# Reviewing a minibinder against extracellular matrix protein 1-like

Target sequence: PPARPTTLNLPAICSQGQGRPRYPESFFPRSGAGHFRRRAKAINRLESWYAHCCCLDTEDRDAAVLCCTRQAWKQALGQFCIEEFGTMTAHYECCRKQGDERWTCFDSELPNPDYLATPGYIAPTMPVEPDFAFDPIAC

Starting binder, 87 residues: MLTKEKLEYFLKILEEVEEDSDDEEFKEAVFKFLAKQMSALGPGGKLNKASFKNFVKFARSYVKSLLKKGIGGVSLRDILREYVKSQ

Predicted starting complex, target first:
């Protein structure tokens, strides 16, 4: 899973999204690959919602974008965890944690903490992912 | 069909949602998932923010009883239908 947005990685989140993987539905077989498919859906959601957040145009833009991307990060991973419930496979370890321990667990698994693009890769165009509930008041 | 491990996981989720925690993003993800599953039952299956608290209380009690009896083979759909009957 992707690392938590921070002030240090936020520029990469907003400038390098097209260089990070996306998984259109055609990528998957008709059946099987369920666990990978759910991880991929979480990635697709997160990157779509990051793009939405990065387009915010407000007075304190950097703070608003950071807050927005952090909410997106938690919502996408939360959806990933609850969707794991409906499967026959073992739960992802971090999803077994509660509250802040869950988020710390995900944050400690940092495959791309700087949100670097994959060299030479260009993500396919993807539909906008629905159901992101950004709450600017909770910032 | 839900294994014992899945029911225990579901119970933990329900307990976290019912607790007075500030993890609103996780609670929202749980609500959206369950509301979607409830609507898939058909016209009588609606779950909104107001009824969600009642569902969580019902489901926690029901899943606890299933786990105490050592019952597997209950689906999420079965749990949702049991809630609808109780209303």
């Amino acid at each position: 899973p992707p690392a938590r947005p921070t002030t240090l990685n936020l520029p990469a989140i907003c400038s390098q999204g097209q260089g990070r993987p996306r998984y259109p539905e055609s990528f998957f077989p008709r059946s099987g690959a369920g666990h990978f498919r759910r991880r991929a859906k979480a990635i697709n959601r997160l990157e779509s919602w990051y793009a939405h957040c990065c387009c915010l145009d407000t007075e304190d833009r950097d703070a608003a974008v950071l807050c927005c991307t952090r909410q997106a990060w938690k919502q996408a991973l939360g959806q990933f965890c609850i969707e794991e419930f409906g499967t026959m496979t073992a739960h992802y370890e971090c999803c077994r944690k509660q509250g802040d321990e869950r988020w710390t667990c995900f944050d400690s698994e940092l495959p791309n903490p700087d949100y670097l693009a994959t060299p030479g890769y260009i993500a396919p165009t993807m539909p906008v992912e629905p159901d992101f509930a950004f709450d600017p008041i909770a910032c | 069909m839900l294994t014992k491990e899945k029911l225990e996981y579901f119970l933990k989720i329900l307990e976290e949602v019912e607790e007075d925690s500030d993890d609103e993003e996780f609670k929202e993800a749980v609500f959206k998932f369950l509301a979607k599953q409830m609507s898939a039952l058909g016209p009588g299956g609606k779950l909104n923010k107001a009824s969600f608290k009642n569902f969580v209380k019902f489901a926690r009690s029901y899943v606890k009883s299933l786990l105490k009896k050592g019952i597997g083979g209950v689906s999420l759909r079965d749990i949702l239908r049991e809630y609808v009957k109780s209303q």

The target is an extracellular matrix protein 1-like sequence, possibly a single domain, from Syngnathidae, the seahorse and pipefish family. The site centres on a target helix running through Q71 to F85, the loop after it, and a neighbouring stretch from H91 to W103. The starting binder meets it mainly with its first two helices and the loop between them.

All structures and outcomes described here are computed, and none has been measured. Each step alters the binder and is compared with the working design, the best one so far.

## 1. E16S and F33Y

Together, E16S and F33Y are predicted to stabilize the complex. In the binder's first helix, S16 still rests on target Q98, but a hydrogen bond to target R102 replaces the glutamate's salt bridge. The bond from position 16 to the target's G99 backbone disappears, and binder D20 makes one instead.

In the second helix, Y33 keeps the phenylalanine's packing against target I82 and E83 but leaves F85. This step cannot separate the two contributions, and both changes enter the working design.

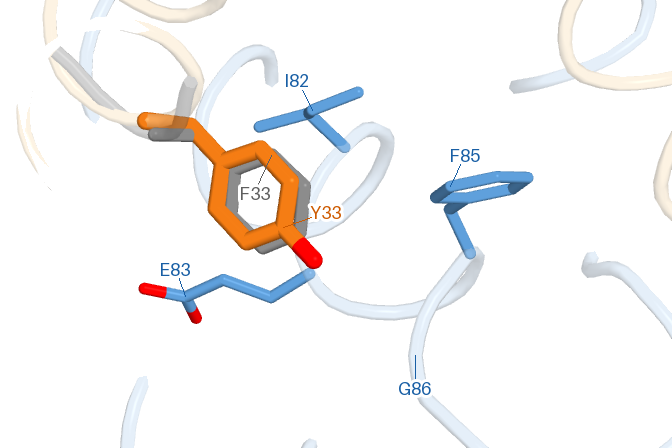
F33Y beside target I82, E83, F85 and G86, with the old side chain in gray, the new one in orange and target residues in blue. The close-ups each come from a single predicted structure, whose polar contacts are dashed; the text counts only contacts that most of the models share.

## 2. E19N

With E19N, computed binding is essentially unchanged. Binder E19, late in the first helix, only grazes target Q98, and asparagine finds no lasting partner. Binder D20 also loses its bond to the target's G99 backbone, at no evident net cost. The working design keeps E19.

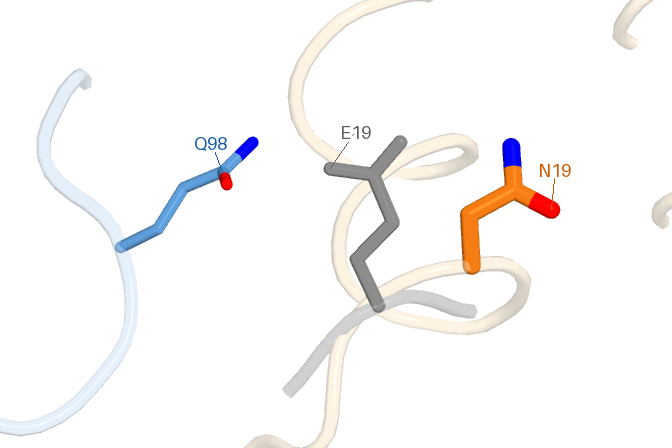
E19N near target Q98.

## 3. L2Y

The L2Y variant is predicted to bind more weakly. Leucine and tyrosine both lie against target F85 from the binder's N-terminal loop, so the contacts do not explain the loss. A broad, rigid ring may fit this spot less well than a branched aliphatic group. L2 stays.

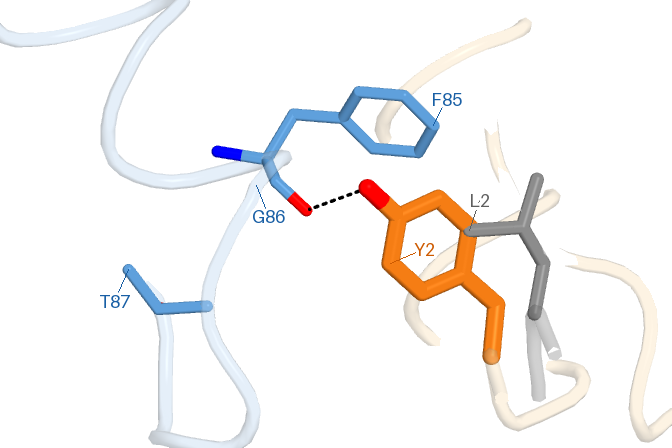
L2Y beside target F85, G86 and T87.

## 4. S16N

S16N is predicted to be harmless, though it brings no gain. Asparagine keeps the packing on target Q98 and trades serine's hydrogen bond with target R102 for bonds to Q98 and the K97 backbone. These two small, neutral side chains seem to offer equivalent polar arrangements. Serine is retained.

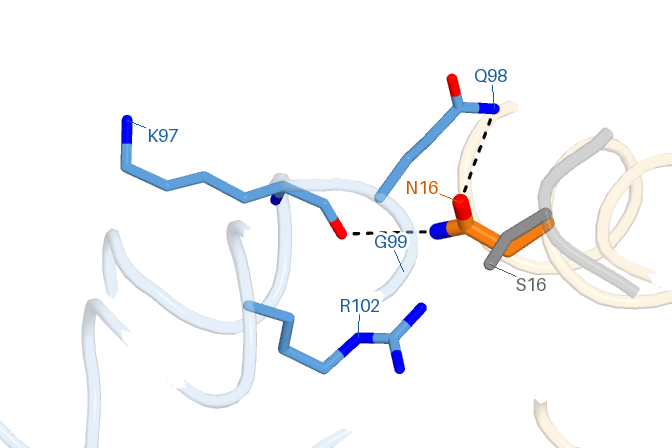
S16N among target K97, Q98, G99 and R102.

## 5. K6N

Computed binding goes up with K6N. The lysine, in the binder's first helix, donates hydrogen bonds to the target backbone at E84, T87 and T89, and both bonds to and packs against H91. Asparagine instead bonds to the backbone at F85 and T87 and sits against G86.

Binder Y9 gains packing on target C81, and binder F10 on target I82. A short amide can both donate and accept hydrogen bonds, and it may let the helix settle more snugly against this loop. N6 is carried forward.

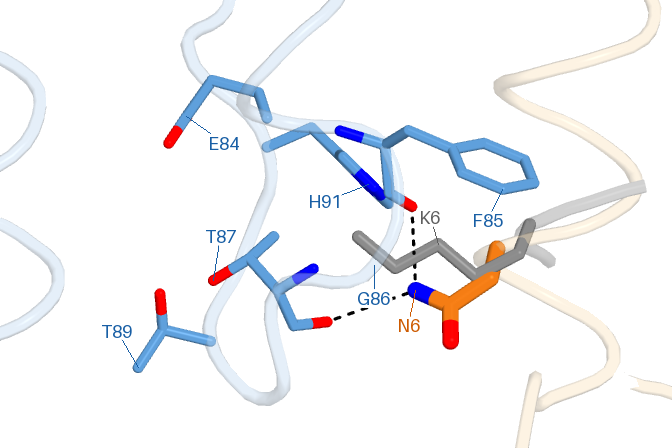
K6N with target E84, F85, G86, T87, T89 and H91.

## 6. L2M

L2M is expected to reduce affinity. Methionine keeps leucine's contact with target F85 and extends to M88, while binder I13 picks up target I82. However, binder N6 loses its hold on target F85, G86 and T87 and bonds to H91 instead. The added hydrophobic contact probably fails to repay those backbone bonds, and leucine remains.

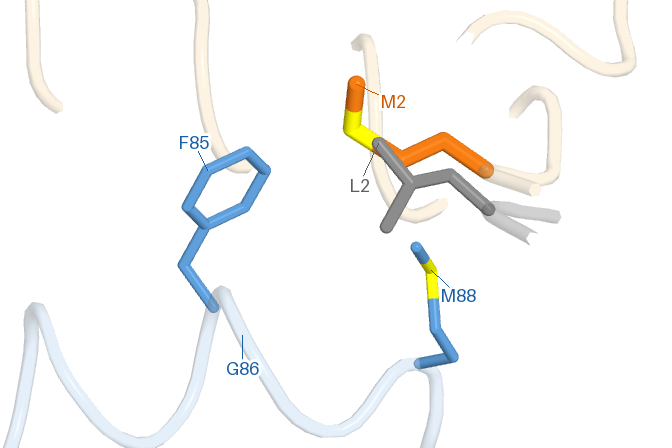
L2M next to target F85, G86 and M88.

## 7. E28I

E28I is predicted to be very harmful. Binder E28, in the second helix, lies against target A133. With isoleucine the complex has no reliable modelled arrangement, so there are no new contacts to compare.

One modest contact does not explain so large a loss. A hydrophobic, beta-branched residue may be a poor substitute for a helix-friendly, well-solvated glutamate here. The change is dropped.

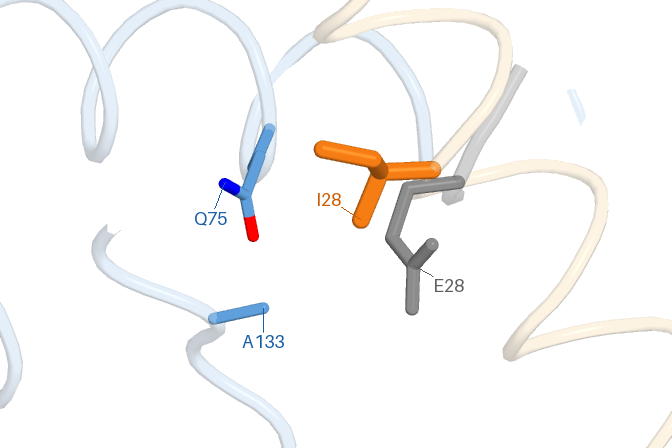
E28I near target Q75 and A133.

## 8. S16E

Restoring the starting glutamate with S16E sends computed binding sharply down. Serine's contacts with target Q98 and R102 vanish, and glutamate forms no stable replacements. The binder shifts, with N6 losing contacts to target F85 and G86, and Y9 its packing on target C81.

Glutamate pairs with target R102 in the starting design, so its effect appears to depend on the other binder residues. With N6 and Y33 present, a shorter, neutral side chain seems to fit much better. S16 is kept.

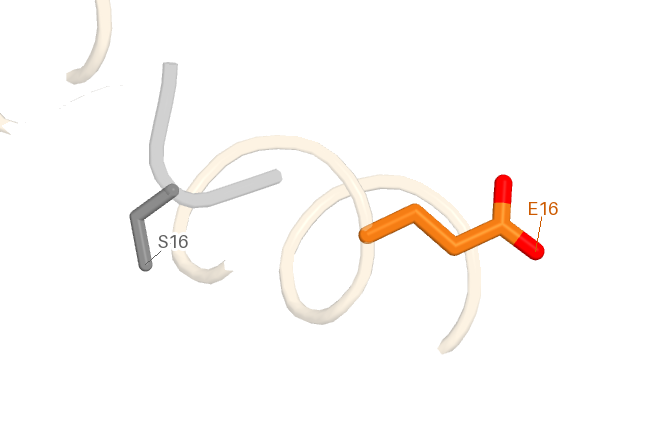
S16E, with the old binder laid onto the new pose and no target residue near enough to draw.

## 9. Y33M

Y33M is predicted to destabilize the complex severely. Binder Y33 covers target I82 and E83, whereas the methionine variant cannot be placed on the target with confidence. A flexible chain probably cannot replace the flat surface that phenylalanine or tyrosine presents to this helix. The working design retains Y33.

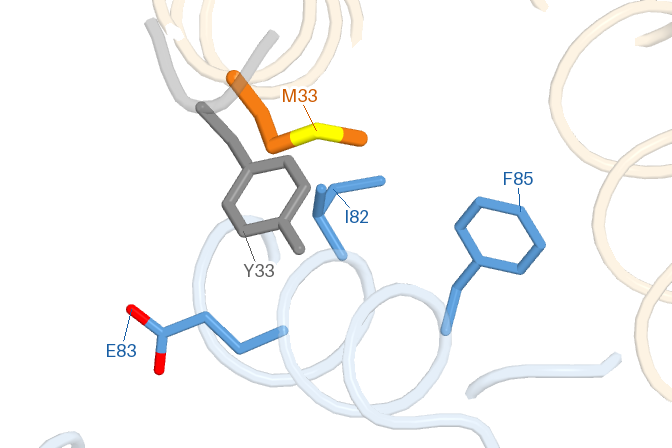
Y33M alongside target I82, E83 and F85.

## 10. A29L

A29L is expected to reduce affinity greatly. Binder A29 faces target G78 and Q79, where the glycine allows the two helices to come close. Leucine touches Q75 and G78 but loses Q79.

Farther away, binder N6 gives up its contacts with target F85, G86 and T87. Binder L2 and N6 now touch target M88, and binder I13 touches target F85. The larger side chain likely acts as a wedge that disturbs the whole interface, so alanine stays.

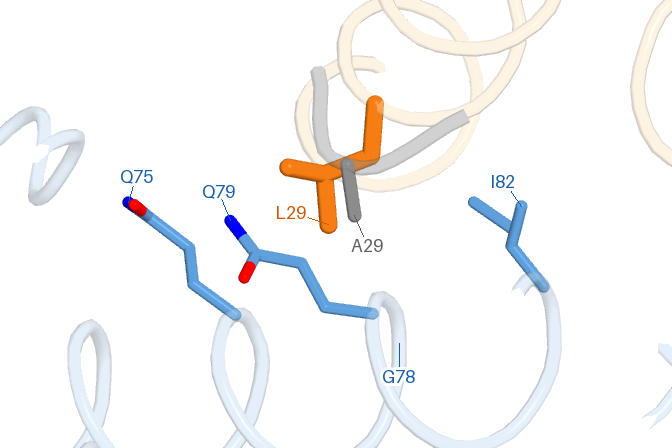
L29 replacing A29 opposite target Q75, G78, Q79 and I82.

## 11. L2F

The L2F variant is predicted to bind much more weakly. Like methionine, phenylalanine adds target M88 to leucine's contact with F85. Again binder N6 lets go of target F85, G86 and T87, this time turning to M88 and H91, and binder I13 gains target I82.

All three replacements at position 2 reach farther than leucine and fare worse, which suggests limited room, although only two displace N6. L2 is retained.

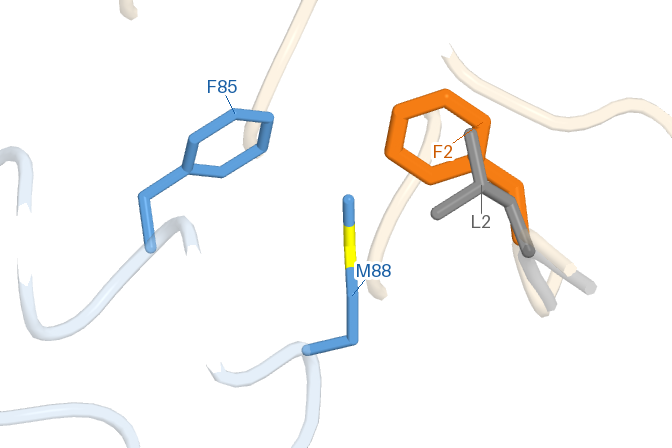
L2F near target F85 and M88, with the old binder superimposed on the new pose.

## 12. D20N

D20N is predicted to be helpful. In the loop between the binder's first two helices, aspartate bonds to the target's G99 backbone, while asparagine bonds to target Q98. The new amide has nearly the same size but can also donate hydrogen bonds. Removing a charge may also make this acidic stretch of the binder easier to bury. N20 joins the working design.

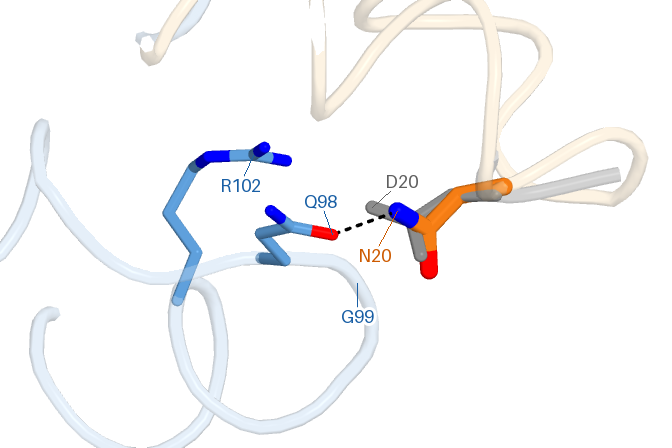
D20N beside target Q98, G99 and R102.

## 13. E19N

Made now alongside N20, E19N lowers computed binding. As before, a faint contact with target Q98 gives way to no persistent contact. Binder I13 gains target I82, but binder N20 loses its hydrogen bond to target Q98.

In both backgrounds, then, this change costs binder position 20 its bond. E19 may help shape the adjacent loop, a role that seems to matter more with N20 in place. Glutamate stays.

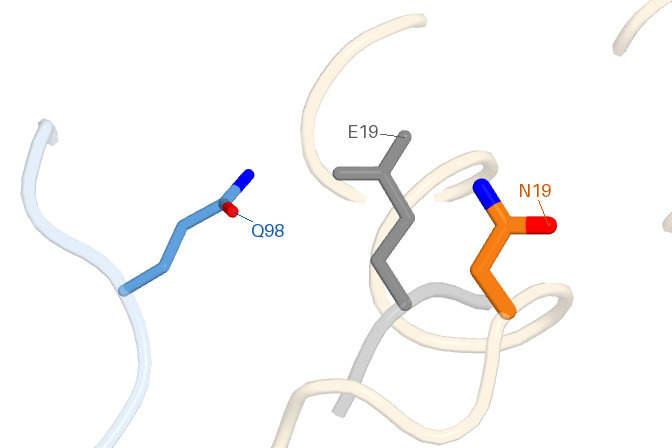
E19N and target Q98.

## 14. E25D

E25D is expected to enhance affinity. Near the start of the binder's second helix, aspartate keeps glutamate's packing against target Q71, K74 and Q75 and adds a hydrogen bond to Q75. Binder E28 and A29 also come into contact with Q75, while binder K32 loses target D131.

Shortening the side chain by one carbon apparently draws this helix toward Q75, which seems worth more than the lost contact. D25 is adopted.

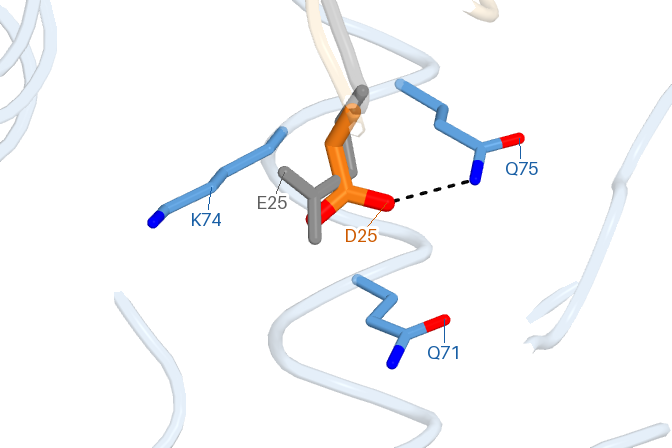
E25D against target Q71, K74 and Q75.

## 15. D25E and Y33W

The pair D25E and Y33W is predicted to be strongly harmful. The binder adopts a different pose. Its position 25 leaves target Q71, K74 and Q75 and merely brushes target S31. Position 33 leaves target I82 and E83 to bond with the target's S26 backbone and lie against F27, F28 and P29.

Apart from W33, this is the design from step 12, which occupies the original site. That points to tryptophan as the cause of the move, perhaps because its double ring is too large. Neither change is kept.

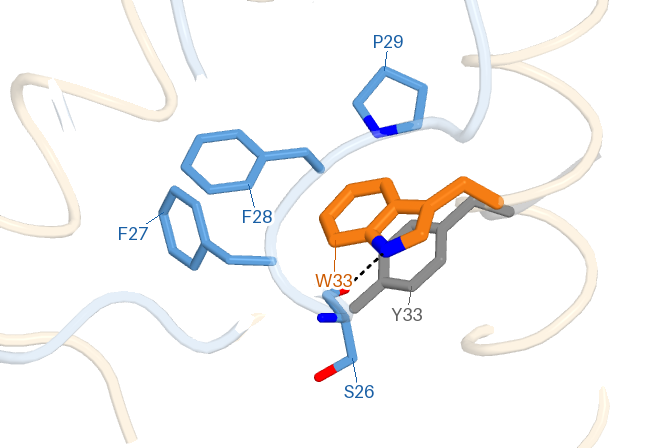
Y33W with target S26, F27, F28 and P29, the old binder laid onto the new pose.

## 16. Y9F

Y9F leaves computed binding about level. Binder Y9 bonds to the target's C81 backbone and nestles among C81, E84, F85, H91 and C95. Phenylalanine, lacking the hydroxyl, loses the bond and packs against target F85, C95 and R96. The ring therefore seems to matter more than the hydroxyl. The working design keeps tyrosine.

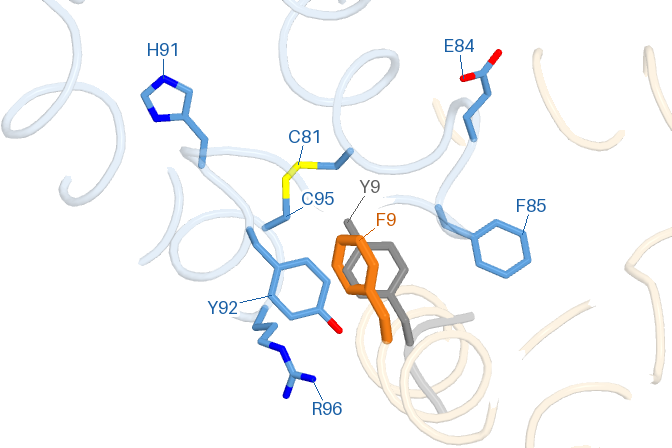
Y9F amid target C81, E84, F85, H91, Y92, C95 and R96.

## 17. D23I

Computed binding falls steeply with D23I. From the loop just before the binder's second helix, D23 forms a salt bridge with target R102, and both hydrogen-bonds to and packs against W103. Isoleucine can make neither polar interaction, and no dependable pose emerges. Losing this anchor is the likely cause, and aspartate stays.

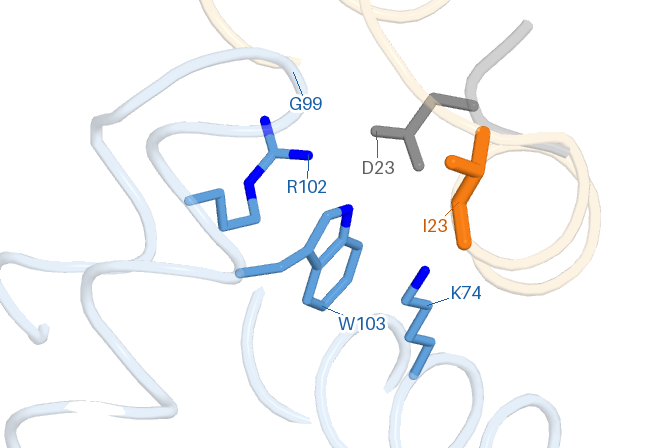
D23I near target K74, G99, R102 and W103.

## 18. D23L

D23L is predicted to destabilize the complex greatly. Leucine branches at the same carbon as aspartate, yet the binder's placement again becomes uncertain without the polar links to target R102 and W103. The shared result for two differently shaped hydrophobic residues suggests that charge and hydrogen bonding are what count here. D23 is retained.

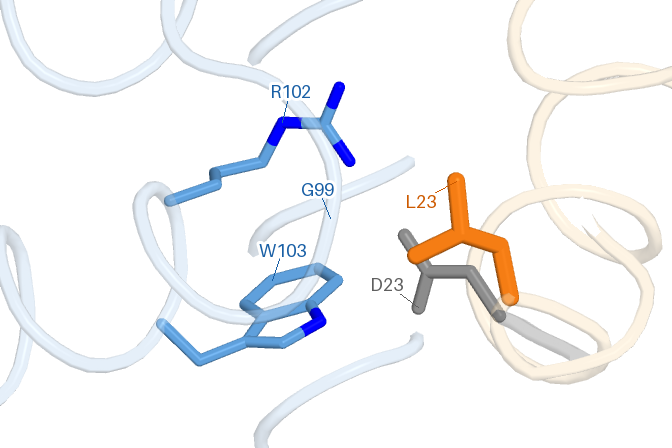
D23L beside target G99, R102 and W103.

## The final design

The best design overall is the one from step 14, carrying K6N, E16S, D20N, E25D and F33Y. It is predicted to bind far more tightly than the starting binder, and its interface is modelled with confidence.

Final binder: MLTKENLEYFLKILESVEENSDDEDFKEAVFKYLAKQMSALGPGGKLNKASFKNFVKFARSYVKSLLKKGIGGVSLRDILREYVKSQ

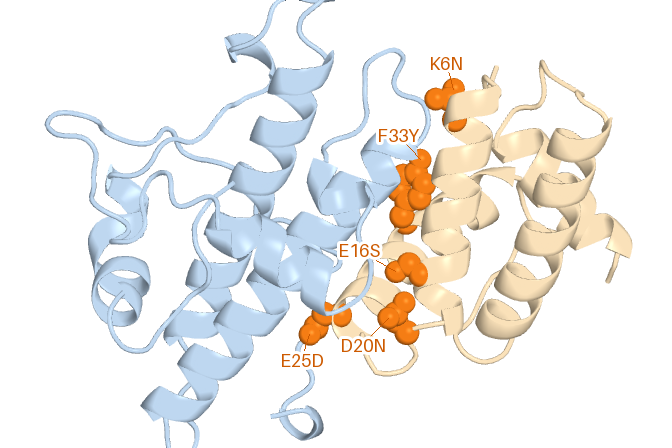
The final complex, with the target in pale blue, the binder in pale orange and the side chains that differ from the start as orange spheres.

## What this target wants

The predictions favor hydrophobic cover over target I82 and F85, supplied by binder L2, Y9, F10, Y33 and L76. Position 2 does best with leucine, position 9 accepts tyrosine or phenylalanine, and position 33 appears to need a single aromatic ring. Binder F26 lies across target G78, R102 and W103, though neither it, F10 nor L76 is tested by substitution. Opposite target G78, binder position 29 should stay small.

Around this core, the predictions favor short polar side chains on the binder. N6 holds the target backbone at F85 and T87, serine or asparagine at 16 and N20 meet target Q98, and D25 engages target Q75. Binder D23 should keep its carboxylate for target R102 and W103, and the glutamates at 19 and 28 are best left in place despite their few contacts.

The changes to avoid are longer or bulkier residues at binder positions 2 and 29, aliphatic residues at 23, isoleucine at 28, glutamate at 16, and methionine or probably tryptophan at 33. Added hydrophobic contact is not expected to pay when it displaces the binder's hydrogen bonds to the target backbone.